The target is a DUF2845 domain-containing protein from Thalassotalea euphylliae: MLLKYLLTMILSAMASLPLLAMERDRSSVRCDGGHIRHGMDKYQVIGRCGNPRAQETISGDDQVKIDRLVYKFKQSPKAPLIIFTFRGGKLANITESR

The starting design is a 68-residue minibinder: DIQKIIFKYFFIRAFNERQLANARRRQEGAGDGDEEVFARVERLENTQSELDDLQPYIQILIIIDLLN

The predicted pose of the binder on its target:
Amino acid sequence: MLLKYLLTMILSAMASLPLLAMERDRSSVRCDGGHIRHGMDKYQVIGRCGNPRAQETISGDDQVKIDRLVYKFKQSPKAPLIIFTFRGGKLANITESR
Amino acid sequence: DIQKIIFKYFFIRAFNERQLANARRRQEGAGDGDEEVFARVERLENTQSELDDLQPYIQILIIIDLLN
Repeated sequence: MLLKYLLTMILSAMASLPLLAMERDRSSVRCDGGHIRHGMDKYQVIGRCGNPRAQETISGDDQVKIDRLVYKFKQSPKAPLIIFTFRGGKLANITESR
Repeated sequence: DIQKIIFKYFFIRAFNERQLANARRRQEGAGDGDEEVFARVERLENTQSELDDLQPYIQILIIIDLLN
């Protein structure tokens, strides 16, 4: 009976491991100009955080524009990248990539 | 003691997840000037990230325990 509990824990952890190890969702980021949260537009983010390290516009379909801004706030080689993903001009995701 | 380590990990993980969910709900209602609300969410998210980094090692311990 306890073995089934342990097997369930192993299966759950194995199923989620590759996705969780690469990227993490954040609810906010603090920049010099203030906090960044979901729903902000690209201009608000640039105004608070400064110029991004990279930016990219992706056309996923005819109706929704996807923009990404990439920041690295710490210059350490191990420091994570912060990726702001905008859907339809509004910030939808904040992702920490290591 | 492998079983104690595994139990402690999941206990701490469950506790941190509960605290993070509560802190995120508070953050949704907070203004930009509520610095302590944002700081608490950041601390809990950092702790969750550390726990996620440890998960592969805990999986190895679970497998070792099952093989014994």

The site is rich in arginine. It includes target Arg24, Arg26 and His35 on strands, Ser27, Ser28 and Arg37 in loops, and Arg48 on a helix. The binder meets it with two helices and their connecting loop. All structures and binding outcomes here are computed predictions, not assay results.

## Mutant 1

The binder's second helix takes Glu35 to Arg and Glu45 to Lys. Glu35 contacts target Arg30 and His35, while Glu45 salt-bridges target Arg26 and hydrogen-bonds to Ser27. Computed binding goes down sharply, with no reliable pose. Positive side chains facing arginines probably turn attraction into repulsion.

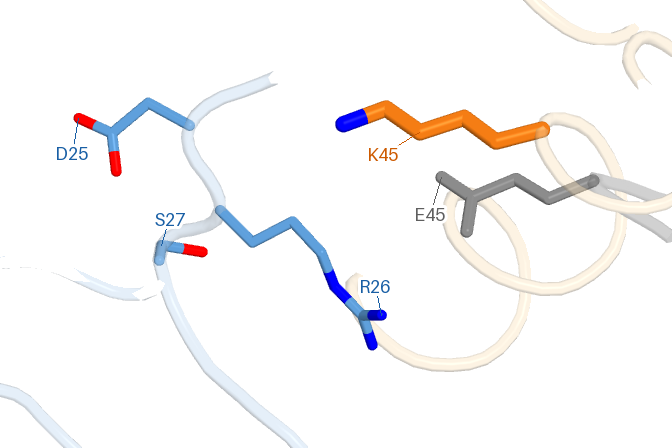
Glu45 to Lys near target Asp25, Arg26 and Ser27, with the old side chain gray, the new orange and the target blue. Dashes in these pictures mark polar contacts in a single prediction; a bond that most other predictions lack is treated as absent in the text.

## Mutant 2

The binder replacements are Phe10 to Leu, Glu45 to Arg and Asp53 to Lys. Phe10 has no steady contact; the acids pair with target Arg26 and Arg24, respectively. The predicted effect is strongly negative, and the pose is uncertain. Charge reversal is again the likely cause.

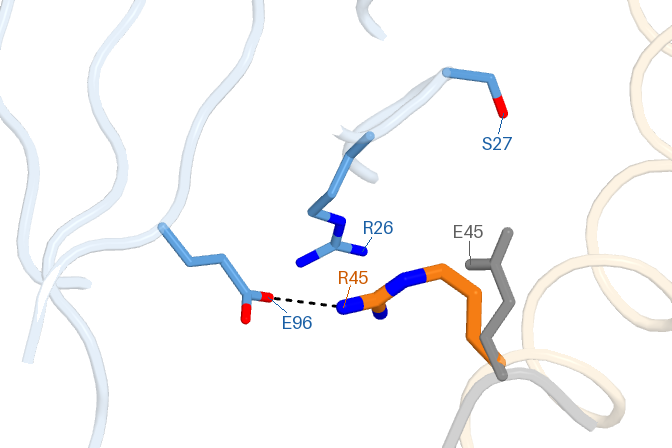
Glu45 to Arg near target Arg26, Ser27 and Glu96.

## Mutant 3

Binder Gln27, hydrogen-bonded to target Ser27 and Ser28 from the first helix, changes to Asn. Asp52, paired with target Arg24, changes to Glu. Computed binding goes down, without a dependable pose. Both keep their chemistry, so altered reach may matter.

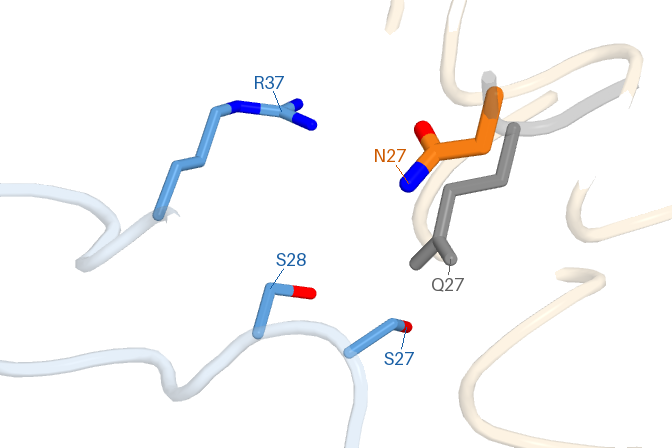
Gln27 to Asn near target Ser27, Ser28 and Arg37.

## Mutant 4

Binder Gln27 to His and Asp52 to Glu revisit those serine and arginine contacts, alongside Leu66 to Arg, which has no steady partner. Computed binding is essentially unchanged. His27 rests against both serines, Glu52 only grazes target Arg24, and binder Arg24 gains a hydrogen bond to target Ser27. The salt bridge at 52 appears dispensable.

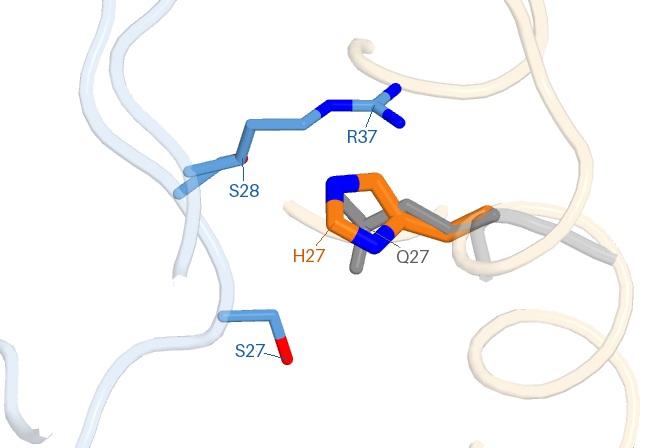
Gln27 to His near target Ser27, Ser28 and Arg37, with the old binder overlaid on the new pose.

## Mutant 5

On the second helix, Phe38 to Tyr alters a ring lying against target Ser28, His35 and Arg37, and Gln59 to Ile alters a noncontacting position. The predicted effect is negative. Tyr38 makes a backbone hydrogen bond with Ser28, but the binder shifts, losing the hydrogen bonds from Gln27 and Ala30. The added hydroxyl may not fit the original arrangement.

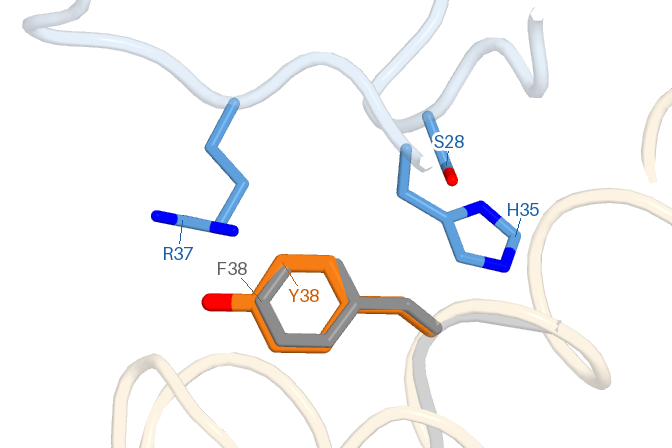
Phe38 to Tyr near target Ser28, His35 and Arg37, with the old binder overlaid.

## Mutant 6

This binder combines Glu35 to Asp, Asp52 to Phe and Pro56 to Met. The acids salt-bridge target Arg30 and Arg24; the proline has no steady partner. Computed binding goes down. Asp35 keeps only the hydrogen bond to target His35, while Phe52 touches target Leu19 and Met56 brushes it. These greasy contacts may not repay two lost salt bridges.

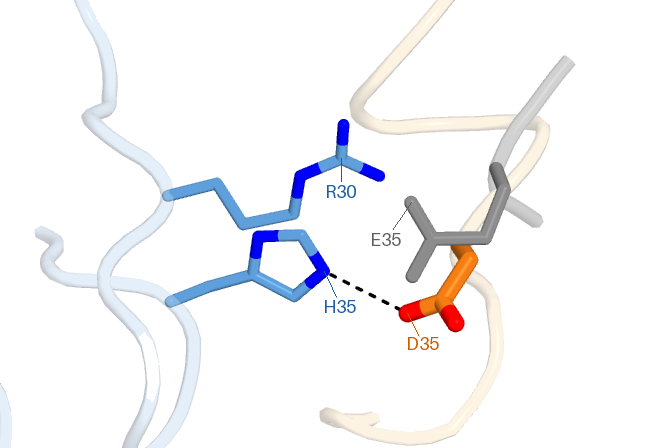
Glu35 to Asp near target Arg30 and His35.

## Mutant 7

Asp32 to His changes the binder loop residue bridging target Arg37 and Arg48. With it come Glu45 to Phe, opposite target Arg26 and Ser27, and noncontacting Leu66 to Ala. The predicted effect is large and negative, leaving no trustworthy pose. Removing two well-connected acids is the probable reason.

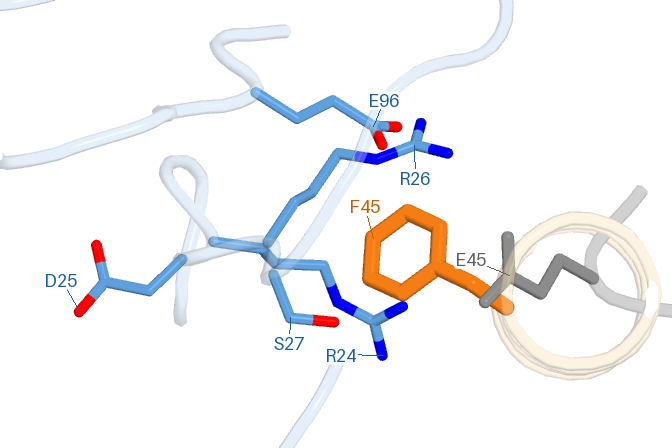
Glu45 to Phe near target Arg24 through Ser27 and Glu96.

## Mutant 8

The second helix takes Glu35 to Gln, Asn46 to Asp and Gln55 to Phe. Glu35 contacts target Arg30 and His35, Asn46 hydrogen-bonds to target Arg26, and Gln55 has no steady partner. Computed binding goes down. With the pose unresolved, contacts cannot explain why.

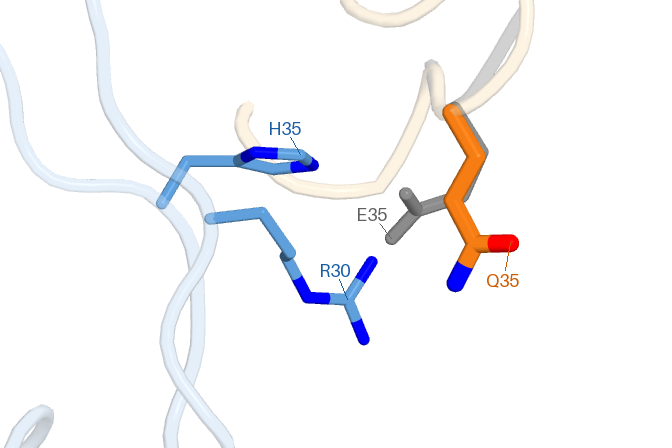
Glu35 to Gln near target Arg30 and His35, overlaid on the earlier pose.

## Mutant 9

Binder Phe38 to Trp enlarges the ring against target Ser28, His35 and Arg37. Asp53 to Lys reverses a charge facing target Arg24, and Leu66 to Tyr changes a noncontacting residue. Down goes computed binding, by a wide margin and without a credible pose. Crowding, repulsion or both could be responsible.

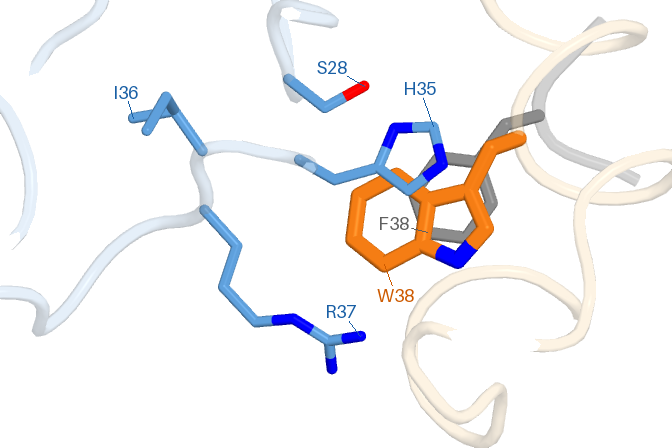
Phe38 to Trp near target Ser28, His35, Ile36 and Arg37.

## Mutant 10

Binder Gln27, bonded to the two target serines, changes to Leu, and noncontacting Leu67 changes to His. The predicted effect is strongly positive, and this becomes the current lead. Leu27 makes a backbone hydrogen bond with target Arg37, binder Arg24 bonds to target Ser27, and His67 skims target Thr8. Leucine may seat the first helix better, though its contribution is not isolated.

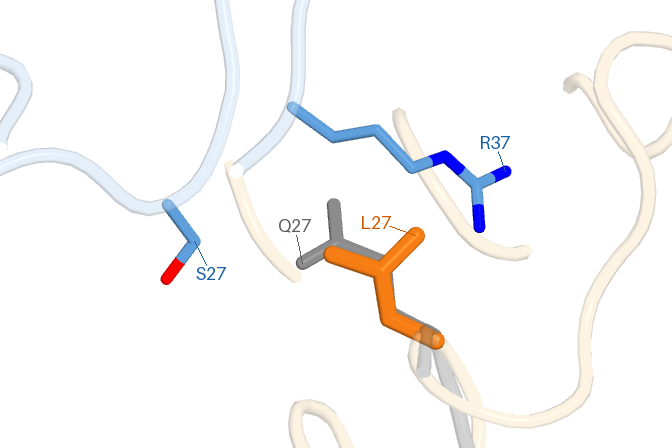
Gln27 to Leu near target Ser27 and Arg37, with the old binder overlaid.

## Mutant 11

The current lead receives Glu35 to Asp, opposite target Arg30 and His35, and Ser49 to Glu, where serine hydrogen-bonds to target Arg24. Computed binding goes down. Asp35 loses the Arg30 bridge. Glu49 gains bridges to target Arg26 and Arg98 but approaches target Glu96, whose like charge may offset them.

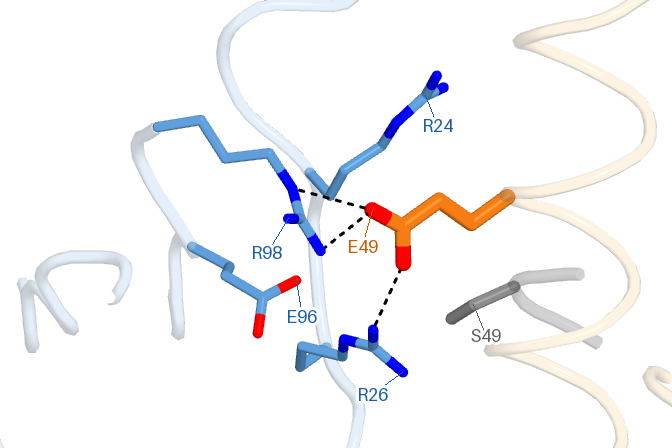
Ser49 to Glu near target Arg24, Arg26, Glu96 and Arg98.

## Mutant 12

Binder Glu35 to Asp and Ser49 to Ala alter the same contacts, together with Phe15 to Glu, which has no steady partner. Computed binding goes up, and all three enter the current lead. Asp35 bonds to target His35, Ala49 sits against target Arg24, and Glu15 remains free. Since mutant 11 also carries Asp35, the difference points to the small side chain at 49, the added acid at 15, or both.

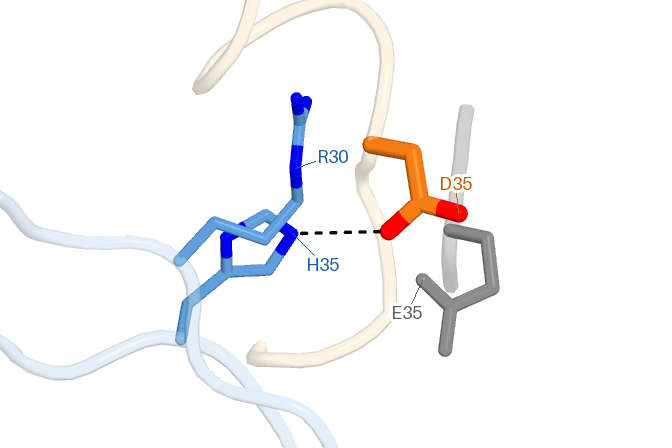
Glu35 to Asp near target Arg30 and His35.

## Mutant 13

The second helix takes Asp53 to Val, Gln55 to Asn and Tyr57 to Arg. Only Asp53 has a steady contact, its bridge to target Arg24. The predicted effect is positive, so all three carry forward. None of the new residues holds a contact. However, binder Glu42 now bridges target Arg26, Glu45 gains a backbone hydrogen bond with target Arg24, and Asn46 switches from Arg26 to that arginine. The benefit is probably indirect.

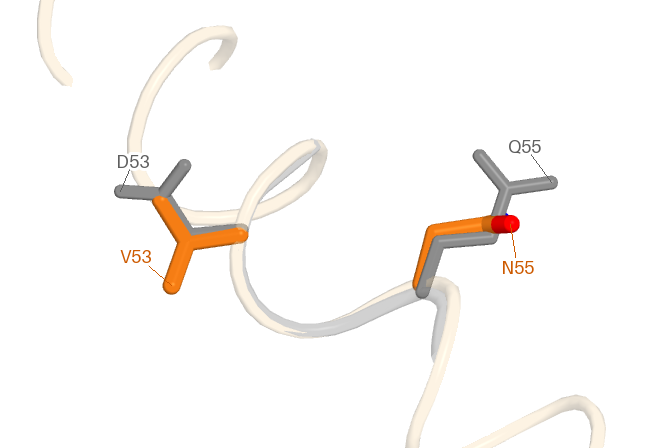
Asp53 to Val and Gln55 to Asn, with the old binder overlaid and no target residue close enough to draw.

## Mutant 14

Binder Leu27, with its backbone bond to target Arg37, changes to Phe, and Glu42, paired with target Arg26, changes to Ala. Computed binding goes down. Phe27 adds packing against target Ser27, Ser28 and Arg37, but the Glu42 bridge disappears, as do the bonds from binder Asp32 to Arg37 and binder Arg24 to Ser27. The polar losses seem to outweigh the packing.

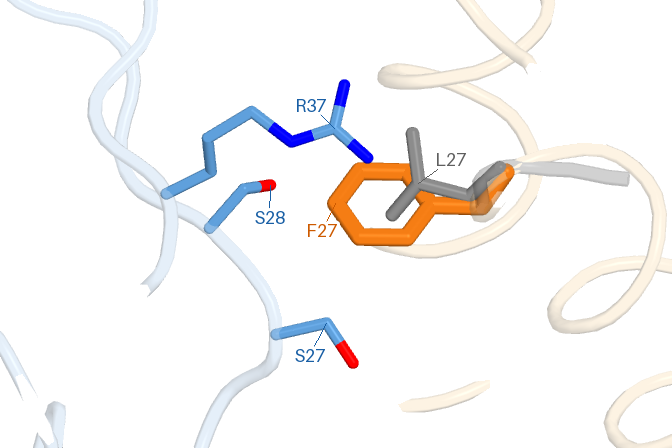
Leu27 to Phe near target Ser27, Ser28 and Arg37, with the old binder overlaid.

## Mutant 15

The binder replacements are Glu42 to Arg, Glu45 to Leu and Ile63 to Thr. Glu42 bridges target Arg26, Glu45 contacts target Arg24, Arg26 and Ser27, and Ile63 lies against target Leu11. The predicted effect is severely negative, with no reliable pose. Stripping both acids from this basic patch is a plausible cause.

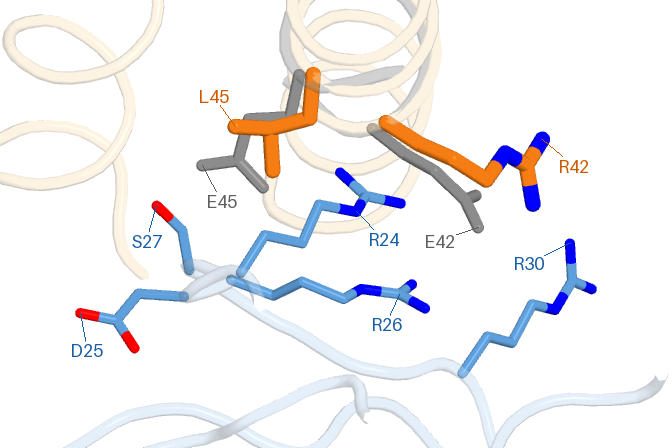
Glu45 to Leu and Glu42 to Arg near target Arg24 through Ser27 and Arg30, overlaid on the earlier pose.

## Mutant 16

Binder Arg24 to Asn, Phe38 to Tyr and Glu42 to Ala alter contacts with target Ser27, the Ser28/His35/Arg37 patch and Arg26, respectively. Computed binding goes down steeply. Asn24 keeps its hydrogen bond and Tyr38 adds one to Arg37, but the pose moves and binder Asp32 loses Arg37. Both Tyr38 mutants shift, which casts suspicion on the hydroxyl.

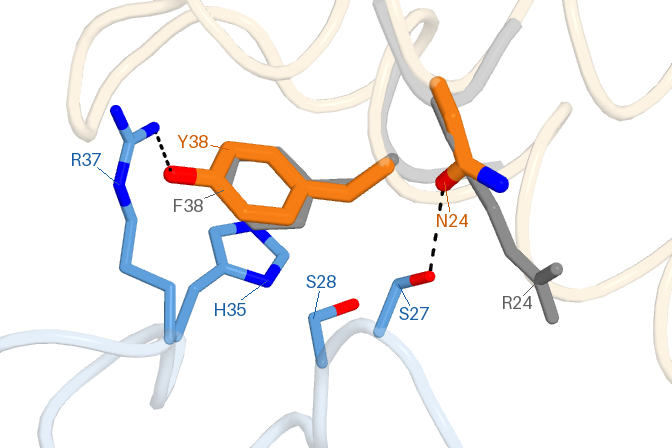
Phe38 to Tyr and Arg24 to Asn near target Ser27, Ser28, His35 and Arg37, with the old binder overlaid.

## Mutant 17

This binder combines Arg24 to Glu, Leu27 to Ile and Glu42 to Leu, at residues bonded to target Ser27, Arg37 and Arg26, respectively. A large negative effect is predicted, and the pose is uncertain. Leucine cannot keep the salt bridge, but the three effects are inseparable.

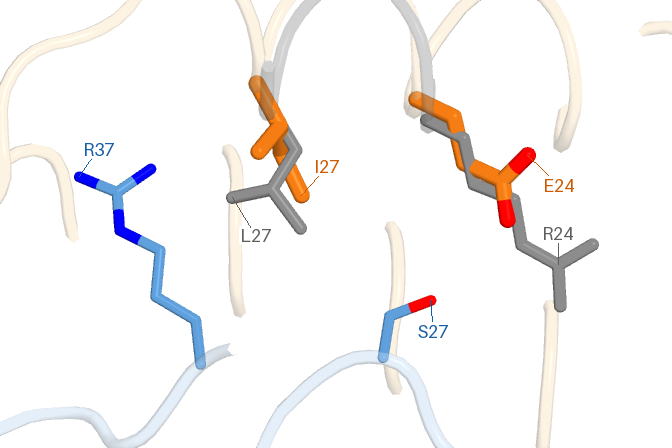
Leu27 to Ile and Arg24 to Glu near target Ser27 and Arg37, overlaid on the earlier pose.

## Mutant 18

Binder Leu27 to Gln restores the starting residue beside target Arg37, and Glu42 to Leu replaces the partner of target Arg26. Computed binding goes down markedly. Gln27 regains both serine bonds and keeps the Arg37 bond, yet the pose shifts, binder Arg24 loses Ser27, and Leu42 makes only faint contact. The recovered bonds apparently cannot cover these losses.

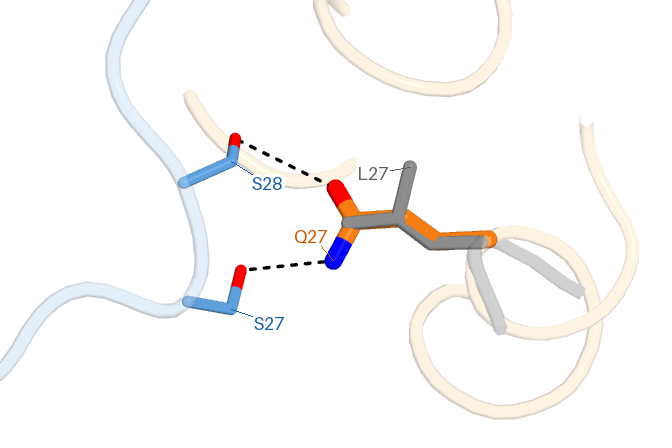
Leu27 to Gln near target Ser27 and Ser28, with the old binder overlaid.

## What the target favors

The best design is mutant 13, with a confidently modelled interface and computed binding far above the start: DIQKIIFKYFFIRAENERQLANARRRLEGAGDGDDEVFARVERLENTQAELDVLNPRIQILIIIDLHN

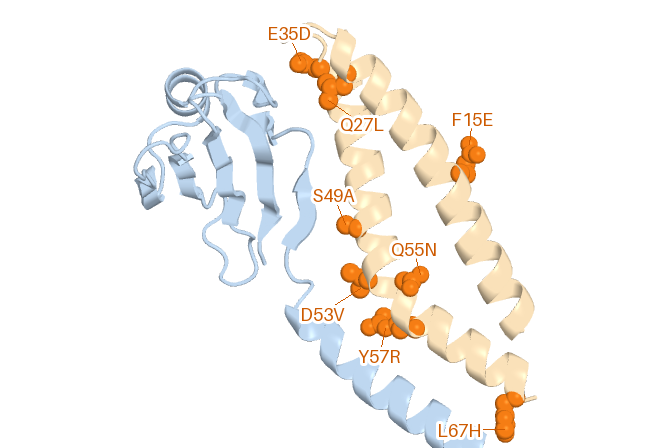
The final complex, with the target pale blue, the binder pale orange and changed side chains as orange spheres.

The predictions favor well-placed binder acids: Asp32 for target Arg37 and Arg48, Glu42 for Arg26, and Glu45 for the stretch from Arg24 to Ser27. Every mutant replacing Glu45, or Glu42 once its bridge forms, fares worse, although always with other replacements present.

They also favor Phe38 against target Ser28, His35 and Arg37, and leucine at 27 beside Arg37. Binder Arg24, Asp35 and Asn46 supply hydrogen bonds to target Ser27, His35 and Arg24, respectively, and Ala30 adds a backbone bond with Arg37. Small Ala49 fits against target Arg24, while Ile63 offers a hydrophobic partner to target Leu11.

The predictions argue against positive charges facing the target's arginines, larger rings at 38, and an acid at 49 near target Glu96. They do not reward every salt bridge: the best design gives up those at 35 and 53.